# Interface mutations in a minibinder against a Bacillaceae HIT protein

The binder covered a surface of a Bacillaceae histidine triad (HIT) protein formed by its N-terminal helix, the flanking loops and several segments from further along the chain. This surface combined exposed hydrophobic side chains with charged residues and accessible backbone groups.

Target sequence: MSDCIFCAIRDGQLPATKLYEDEHVLAFYNIQQITKGHTLVIPKQHHEAIFDLPPETASHLFSVVPKLATALKESYSCKGLNIVNNNGRIAGQTVFHYHLHLVPRYGEEGIYSNIWNKEASPDHLNGLEPYTERFKATLNSSI

Starting binder sequence: GETEKERAIRVGRRFIERYARDAGGNPPKLALARRMQAALDRFAAIPNPTTADERRLMSEMPF

The predicted pose of the binder on its target:
Amino acid sequence: MSDCIFCAIRDGQLPATKLYEDEHVLAFYNIQQITKGHTLVIPKQHHEAIFDLPPETASHLFSVVPKLATALKESYSCKGLNIVNNNGRIAGQTVFHYHLHLVPRYGEEGIYSNIWNKEASPDHLNGLEPYTERFKATLNSSI
Amino acid sequence: GETEKERAIRVGRRFIERYARDAGGNPPKLALARRMQAALDRFAAIPNPTTADERRLMSEMPF
């Protein structure tokens, strides 16, 4: 038996208001509701973060997400939606079962992330070339 | 085996332990970990917790 909260919810061992379920995907309300309608969407398979997510699992998940997002927008009459996925503790991940937040927006909630408030400049591209080359080499190794 | 109450405690404890370890000494995060532990202790003191009690415990956990 897993000690993961989302696995326990998937298995009916902890309570949740389930909104959608198929063979591969489960959607349920986040109990804290940071905005009205805040929904979590998870693959049923337990993978901690995007770095561990098999391509087939990712495909099943995203085949459903647009339909869920549309249903949320229509049923809650929200003006927009953030889809947020935190991968790793430093990025804000607290449950290590891959999940998307669908966060309806109604206007007065402010900026989702303070990172977007930082000043930006084209000069911030300077010095990236060695990282870009490493990035491309990593992709070509078909990990 | 494990009762539903025992499972909720086990799963809740694991979440709190990892959250506290990942806090890295950050005071607001450590304060939240203590609040979650207090909620877990209150839940554990309920002889026959209901679904509402489980939801109340989970509502203290940020995810």

The 63-residue binder met the target through helix 1, helix 3 and its C-terminal loop. All structures and outcomes described here were computed, and none was measured in an assay. Each step was compared with the template, meaning the best design up to that point, and mutations were carried forward only where stated. Residues belong to the binder unless identified as the target's.

## Step 1: A8L and P62E

When A8L and P62E were introduced into the starting design, predicted binding was weakened. A8 in helix 1 had grazed target L14, and P62 in the C-terminal loop had made a backbone hydrogen bond to target T94. The variant could not be placed reliably on the target, and the effects of the two mutations could not be separated.

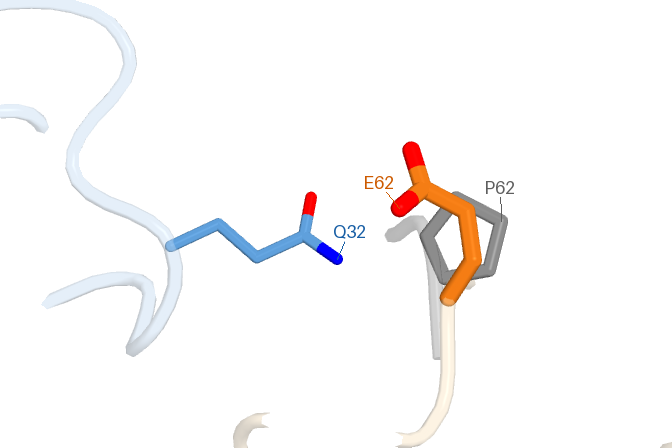
P62E near target Q32, with the variant laid onto the earlier design's pose, the old side chain in gray, the new one in orange and the target residue in blue. Here and below, any dashes link polar atoms that lie close in one sampled model; the text follows the consensus of the predictions, so the two can differ.

## Step 2: R18M

Once R18M was introduced, the design became a weaker binder in the prediction. R18 in helix 1 had formed a salt bridge with target E48 while resting against target F96. The variant's binding mode was uncertain, but methionine is uncharged, so loss of the ion pair was a plausible cause.

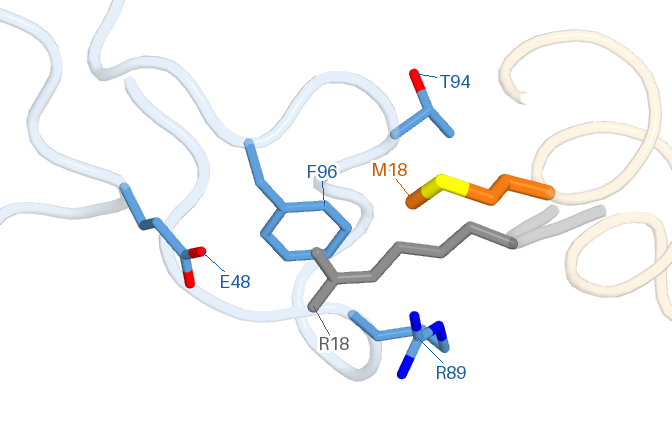
R18M with target E48, R89, T94 and F96.

## Step 3: E54F and M58L

When introduced together, E54F and M58L greatly improved predicted binding. Both lay in helix 3. E54 had contacted target P15, whereas F54 covered target L14 as well. L58 kept the methionine's contacts with target L14 and P15 but lost that with target I9. In helix 1, E4 now met target Q13, and R7 gained a contact with target A8 and a salt bridge to target D11.

An aromatic ring probably suited this nonpolar patch better than a carboxylate, although neither mutation was tested alone. Both were carried forward in the new template.

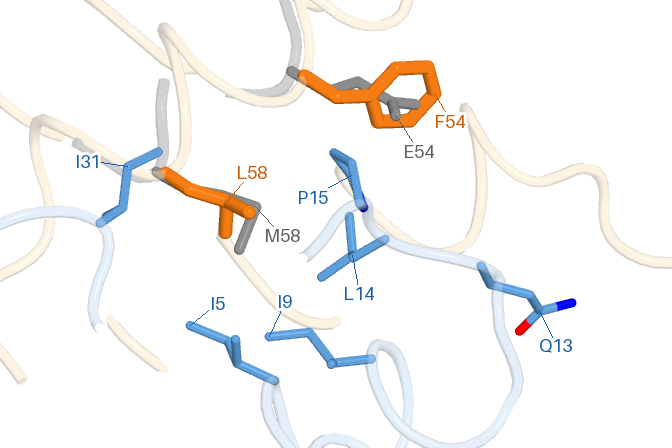
E54F and M58L with target I9, Q13, L14 and P15.

## Step 4: D22Y and T51S

According to the structural model, D22Y with T51S decreased binding. In helix 1, Y22 lay against target R89 as the aspartate had, but without a complementary charge. In helix 3, S51 lacked threonine's methyl group and only brushed target P15. The backbone hydrogen bond from M61 to target Q32 also disappeared. Either mutation could have been responsible.

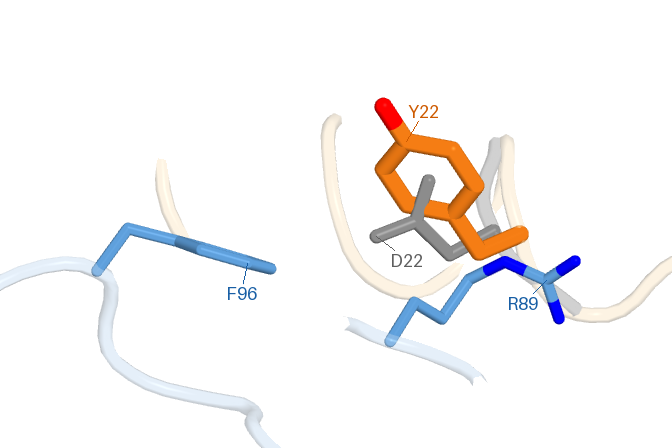
D22Y with target R89 and F96.

## Step 5: V11L and S59Y

When V11L and S59Y were placed in the template, computed binding was severely weakened. V11 in helix 1 had sat against target D3, C4 and I5, whereas L11 contacted target D3 and L14. Y59 in helix 3 retained the contact with target I31 and the backbone hydrogen bond to target Q32, and also leaned on that glutamine. E4 lost contact with target Q13, and R7 with target M1 and A8. Added bulk at either site may have shifted helix 1.

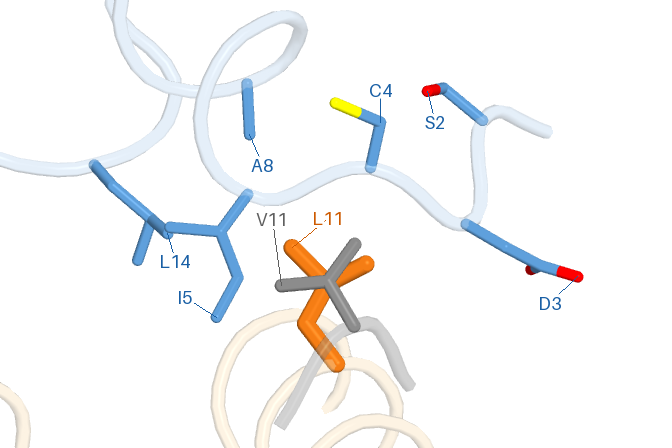
V11L with target D3, C4, I5 and L14.

## Step 6: F15L

With F15L in place, the design was predicted to be a much weaker binder. The ring of F15 in helix 1 had spanned target I5, T94 and V95, which leucine scarcely reached. New contacts of L58 with target I5 and P62 with target T94 did not compensate. Hydrophobicity alone seemed insufficient here without the size or flat shape of the ring.

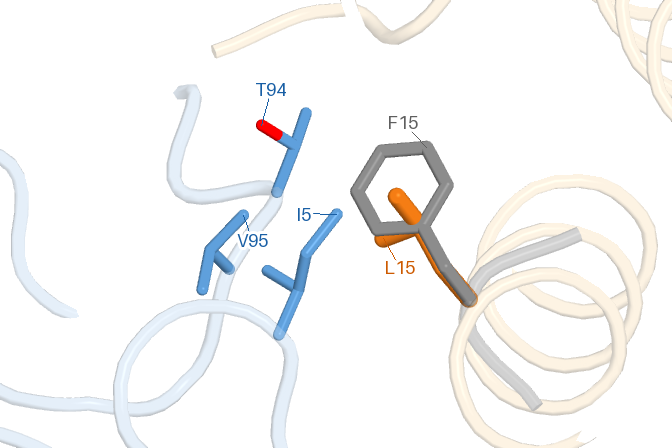
F15L with target I5, T94 and V95.

## Step 7: M61L

Introduced into the template, M61L had essentially no effect on predicted binding. This C-terminal loop residue made a backbone hydrogen bond to target Q32 both before and after the mutation. A main-chain interaction would be expected to survive an exchange between similar nonpolar side chains. The template kept M61.

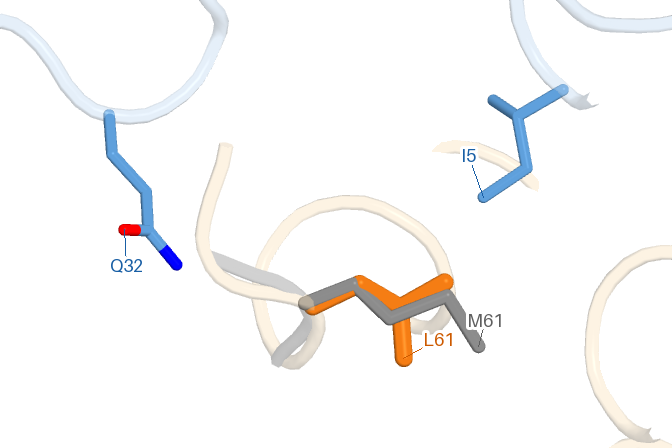
M61L with target I5 and Q32.

## Step 8: E4R

In the structural model, E4R strongly increased binding. R4 in helix 1 stayed against target Q13 and added a hydrogen bond to its backbone. R7 gained a salt bridge with target D3 while losing contact with target M1, and R14 exchanged its packing against target D3 for a hydrogen bond to that residue's backbone.

Unlike glutamate, arginine can donate a side-chain hydrogen bond to a carbonyl oxygen, which may have helped seat the helix. R4 joined F54 and L58 in the template.

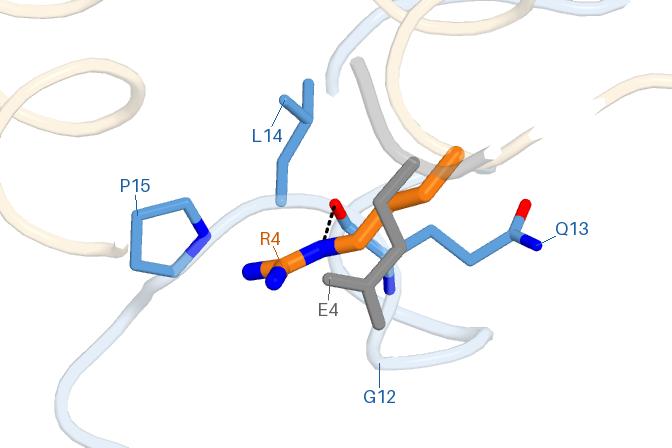
E4R with target G12, Q13, L14 and P15.

## Step 9: F63M

When F63M was introduced, predicted binding was left essentially unchanged. At the C-terminus, methionine preserved the contacts with target F6 and V95 and the backbone hydrogen bond to target N30, although it no longer reached target L40. A long, flexible nonpolar chain apparently stood in for the ring. F63 was retained.

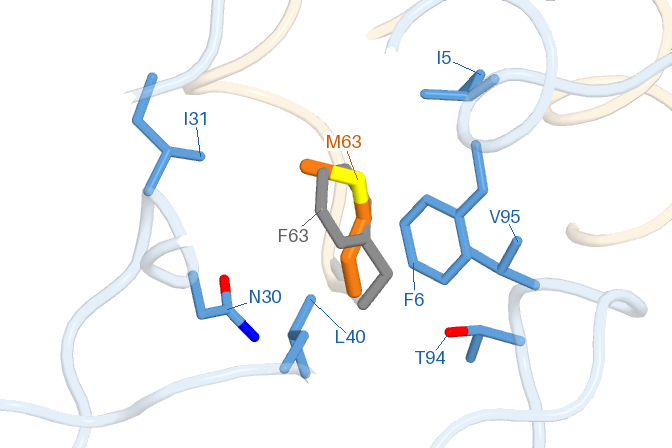
F63M with target F6, N30, L40 and V95.

## Step 10: R4Q and R55D

Once R4Q and R55D were introduced, the design became a far weaker binder in the model. Q4 still touched target Q13, but its hydrogen bond moved to the backbone of target G12. In helix 3, R55 had lain across target P15 and I31, and D55 reached only the latter. R14 also lost its hydrogen bond to target D3. Removing positive charge or placing a carboxylate beside nonpolar residues could each have contributed.

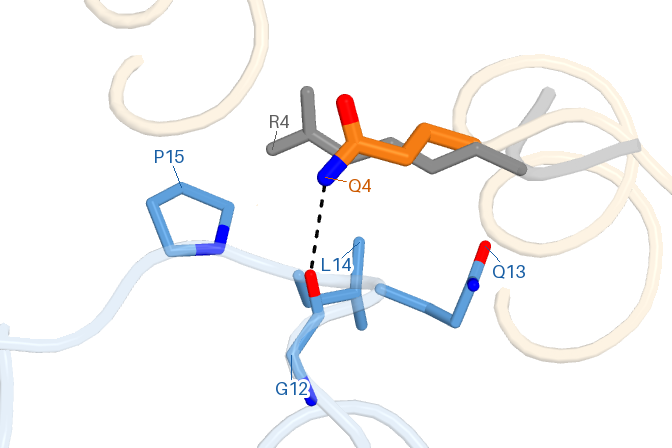
R4Q with target G12, Q13, L14 and P15.

## Step 11: Y19F and F54Y

When introduced into this binder, Y19F and F54Y had little effect on computed binding. F19 in helix 1 remained against target T94, and Y54 in helix 3 against target L14 and P15. The rings probably mattered more than the hydroxyl groups, though opposing effects could have cancelled. Neither mutation was kept.

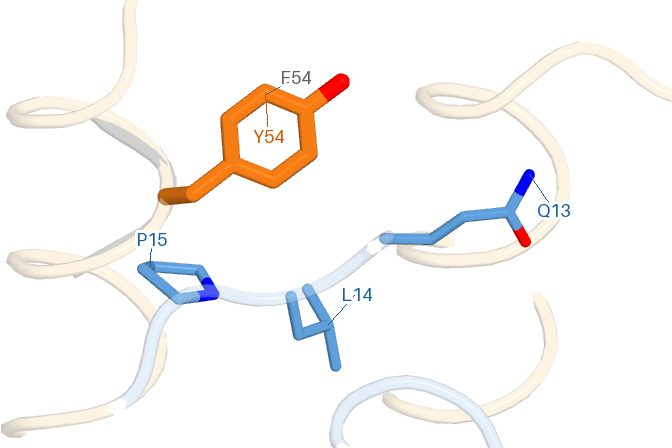
F54Y with target Q13, L14 and P15.

## Step 12: R4T and M61N

According to the model, R4T with M61N sharply decreased binding. R4 had hydrogen-bonded to the backbone of target Q13, and M61 had made a backbone hydrogen bond to target Q32. No dependable arrangement of the variant complex emerged, so contacts could not explain the result. Threonine may have been too short, or asparagine may have altered the loop's conformation.

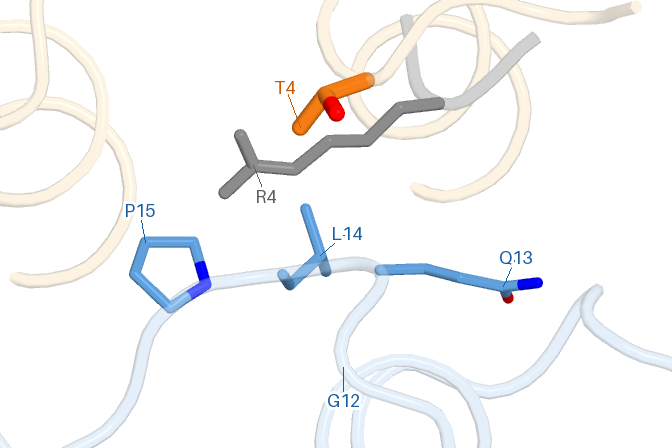
R4T with target G12, Q13, L14 and P15.

## Step 13: D22P

When D22P was introduced into the template, predicted binding was weakened. P22 retained only marginal contact with target R89. R18 gained a backbone hydrogen bond to that arginine, but the hydrogen bonds from R14 to target D3 and from M61 to target Q32 were lost. Proline lacks an amide hydrogen and may have distorted helix 1, besides removing a negative charge near target R89.

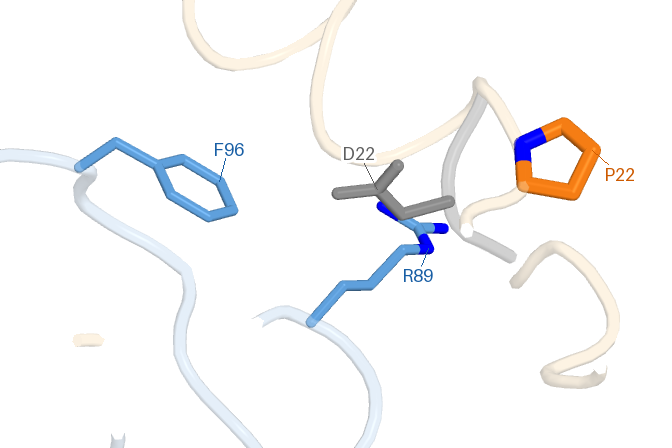
D22P with target R89 and F96.

## Step 14: L58A

Once it carried L58A, the design was predicted to bind much more weakly. L58 had rested on target L14 and P15, and the alanine variant could not be positioned with any certainty. Shortening the side chain to a methyl group probably left a gap between helix 3 and this patch.

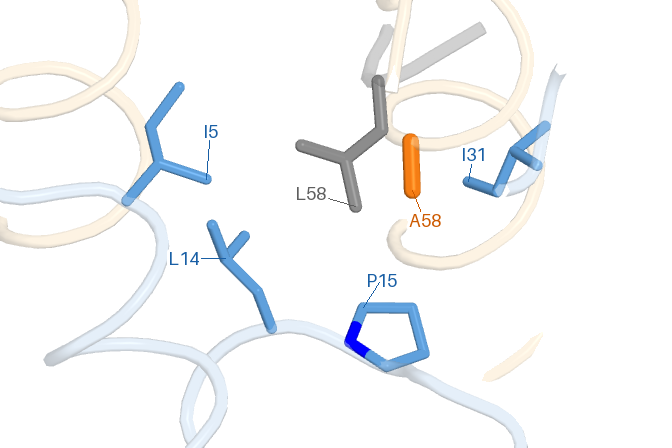
L58A with target I5, L14, P15 and I31.

## Step 15: F54T and F63V

Introduced together, F54T and F63V severely impaired modelled binding. T54 kept contact with target P15 but not target L14. V63 still touched target F6, L40 and V95 but lost the backbone hydrogen bond to target N30. Helix 1 contacts also rearranged, and R7 lost its salt bridge to target D3. Short, β-branched side chains may have filled these sites poorly, but the share of each was unresolved.

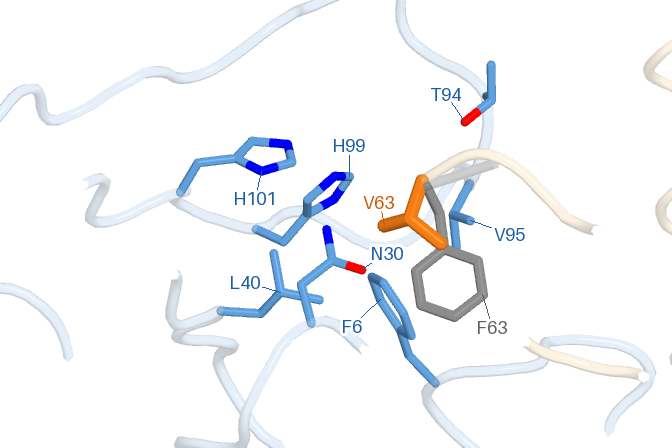
F63V with target F6, N30, L40 and V95.

## Step 16: F15L and D22Q

The structural model indicated that F15L with D22Q greatly decreased binding. L15 contacted target T94 but lost the ring's hold on target I5 and V95. Q22 stayed against target R89 and added a hydrogen bond to the backbone of target Q93, while R7 and R14 lost their polar links to target D3. F15L was the likelier cause, given its effect alone in step 6.

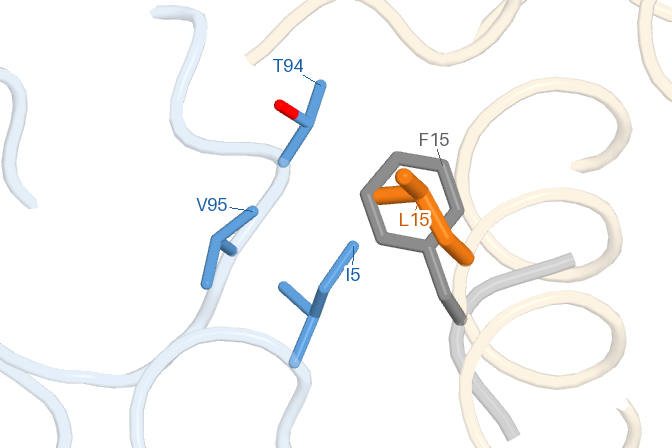
F15L with target I5, T94 and V95.

## Step 17: R18Y

When R18Y was introduced, computed binding was weakened. Tyrosine maintained the contact with target F96 but could not form the salt bridge to target E48. D22 gained a salt bridge with target R89, whereas R55 lost contact with target P15 and M61 its hydrogen bond to target Q32. Together with R18M, this suggested that packing could not replace the positive charge at position 18.

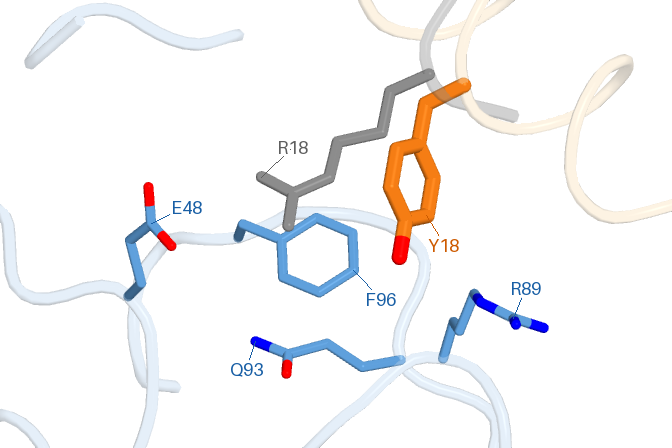
R18Y with target E48, R89, Q93 and F96.

## The design carrying E4R, E54F and M58L

The best design of the series was the template from step 8. It was predicted to bind far better than the starting design, and its interface was modelled with confidence.

Final binder sequence: GETRKERAIRVGRRFIERYARDAGGNPPKLALARRMQAALDRFAAIPNPTTADFRRLLSEMPF

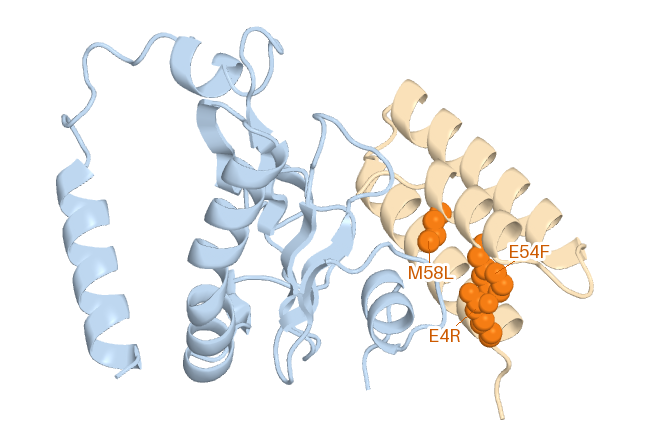
The whole final complex, with the target in pale blue, the binder in pale orange and the side chains changed by E4R, E54F and M58L as orange spheres.

## What the predictions favored

The predictions favored substantial nonpolar side chains over the target's hydrophobic patches. These were phenylalanine at position 15 against target I5, T94 and V95, and an aromatic ring at 54 with leucine at 58 against target L14 and P15. Position 63 accepted phenylalanine or methionine beside target F6 and V95, and position 61 accepted methionine or leucine, with the loop's backbone hydrogen bonds to target N30 and Q32 intact.

Among the polar positions, arginine was favored at 4, where it reached the backbone of target Q13, and at 18, where it paired with target E48. R7, R10 and R14 engaged target D3 in the final model but were never varied.

The clearest changes to avoid were shrinking the side chain at 15 or 58, removing the charge at 18 and placing proline at 22. Extra bulk at 8, 11 or 59, short side chains at 4, 54 or 63, acidic residues at 55 or 62 and asparagine at 61 also accompanied weaker predicted binding, but only in double mutants, so the case against each was less certain.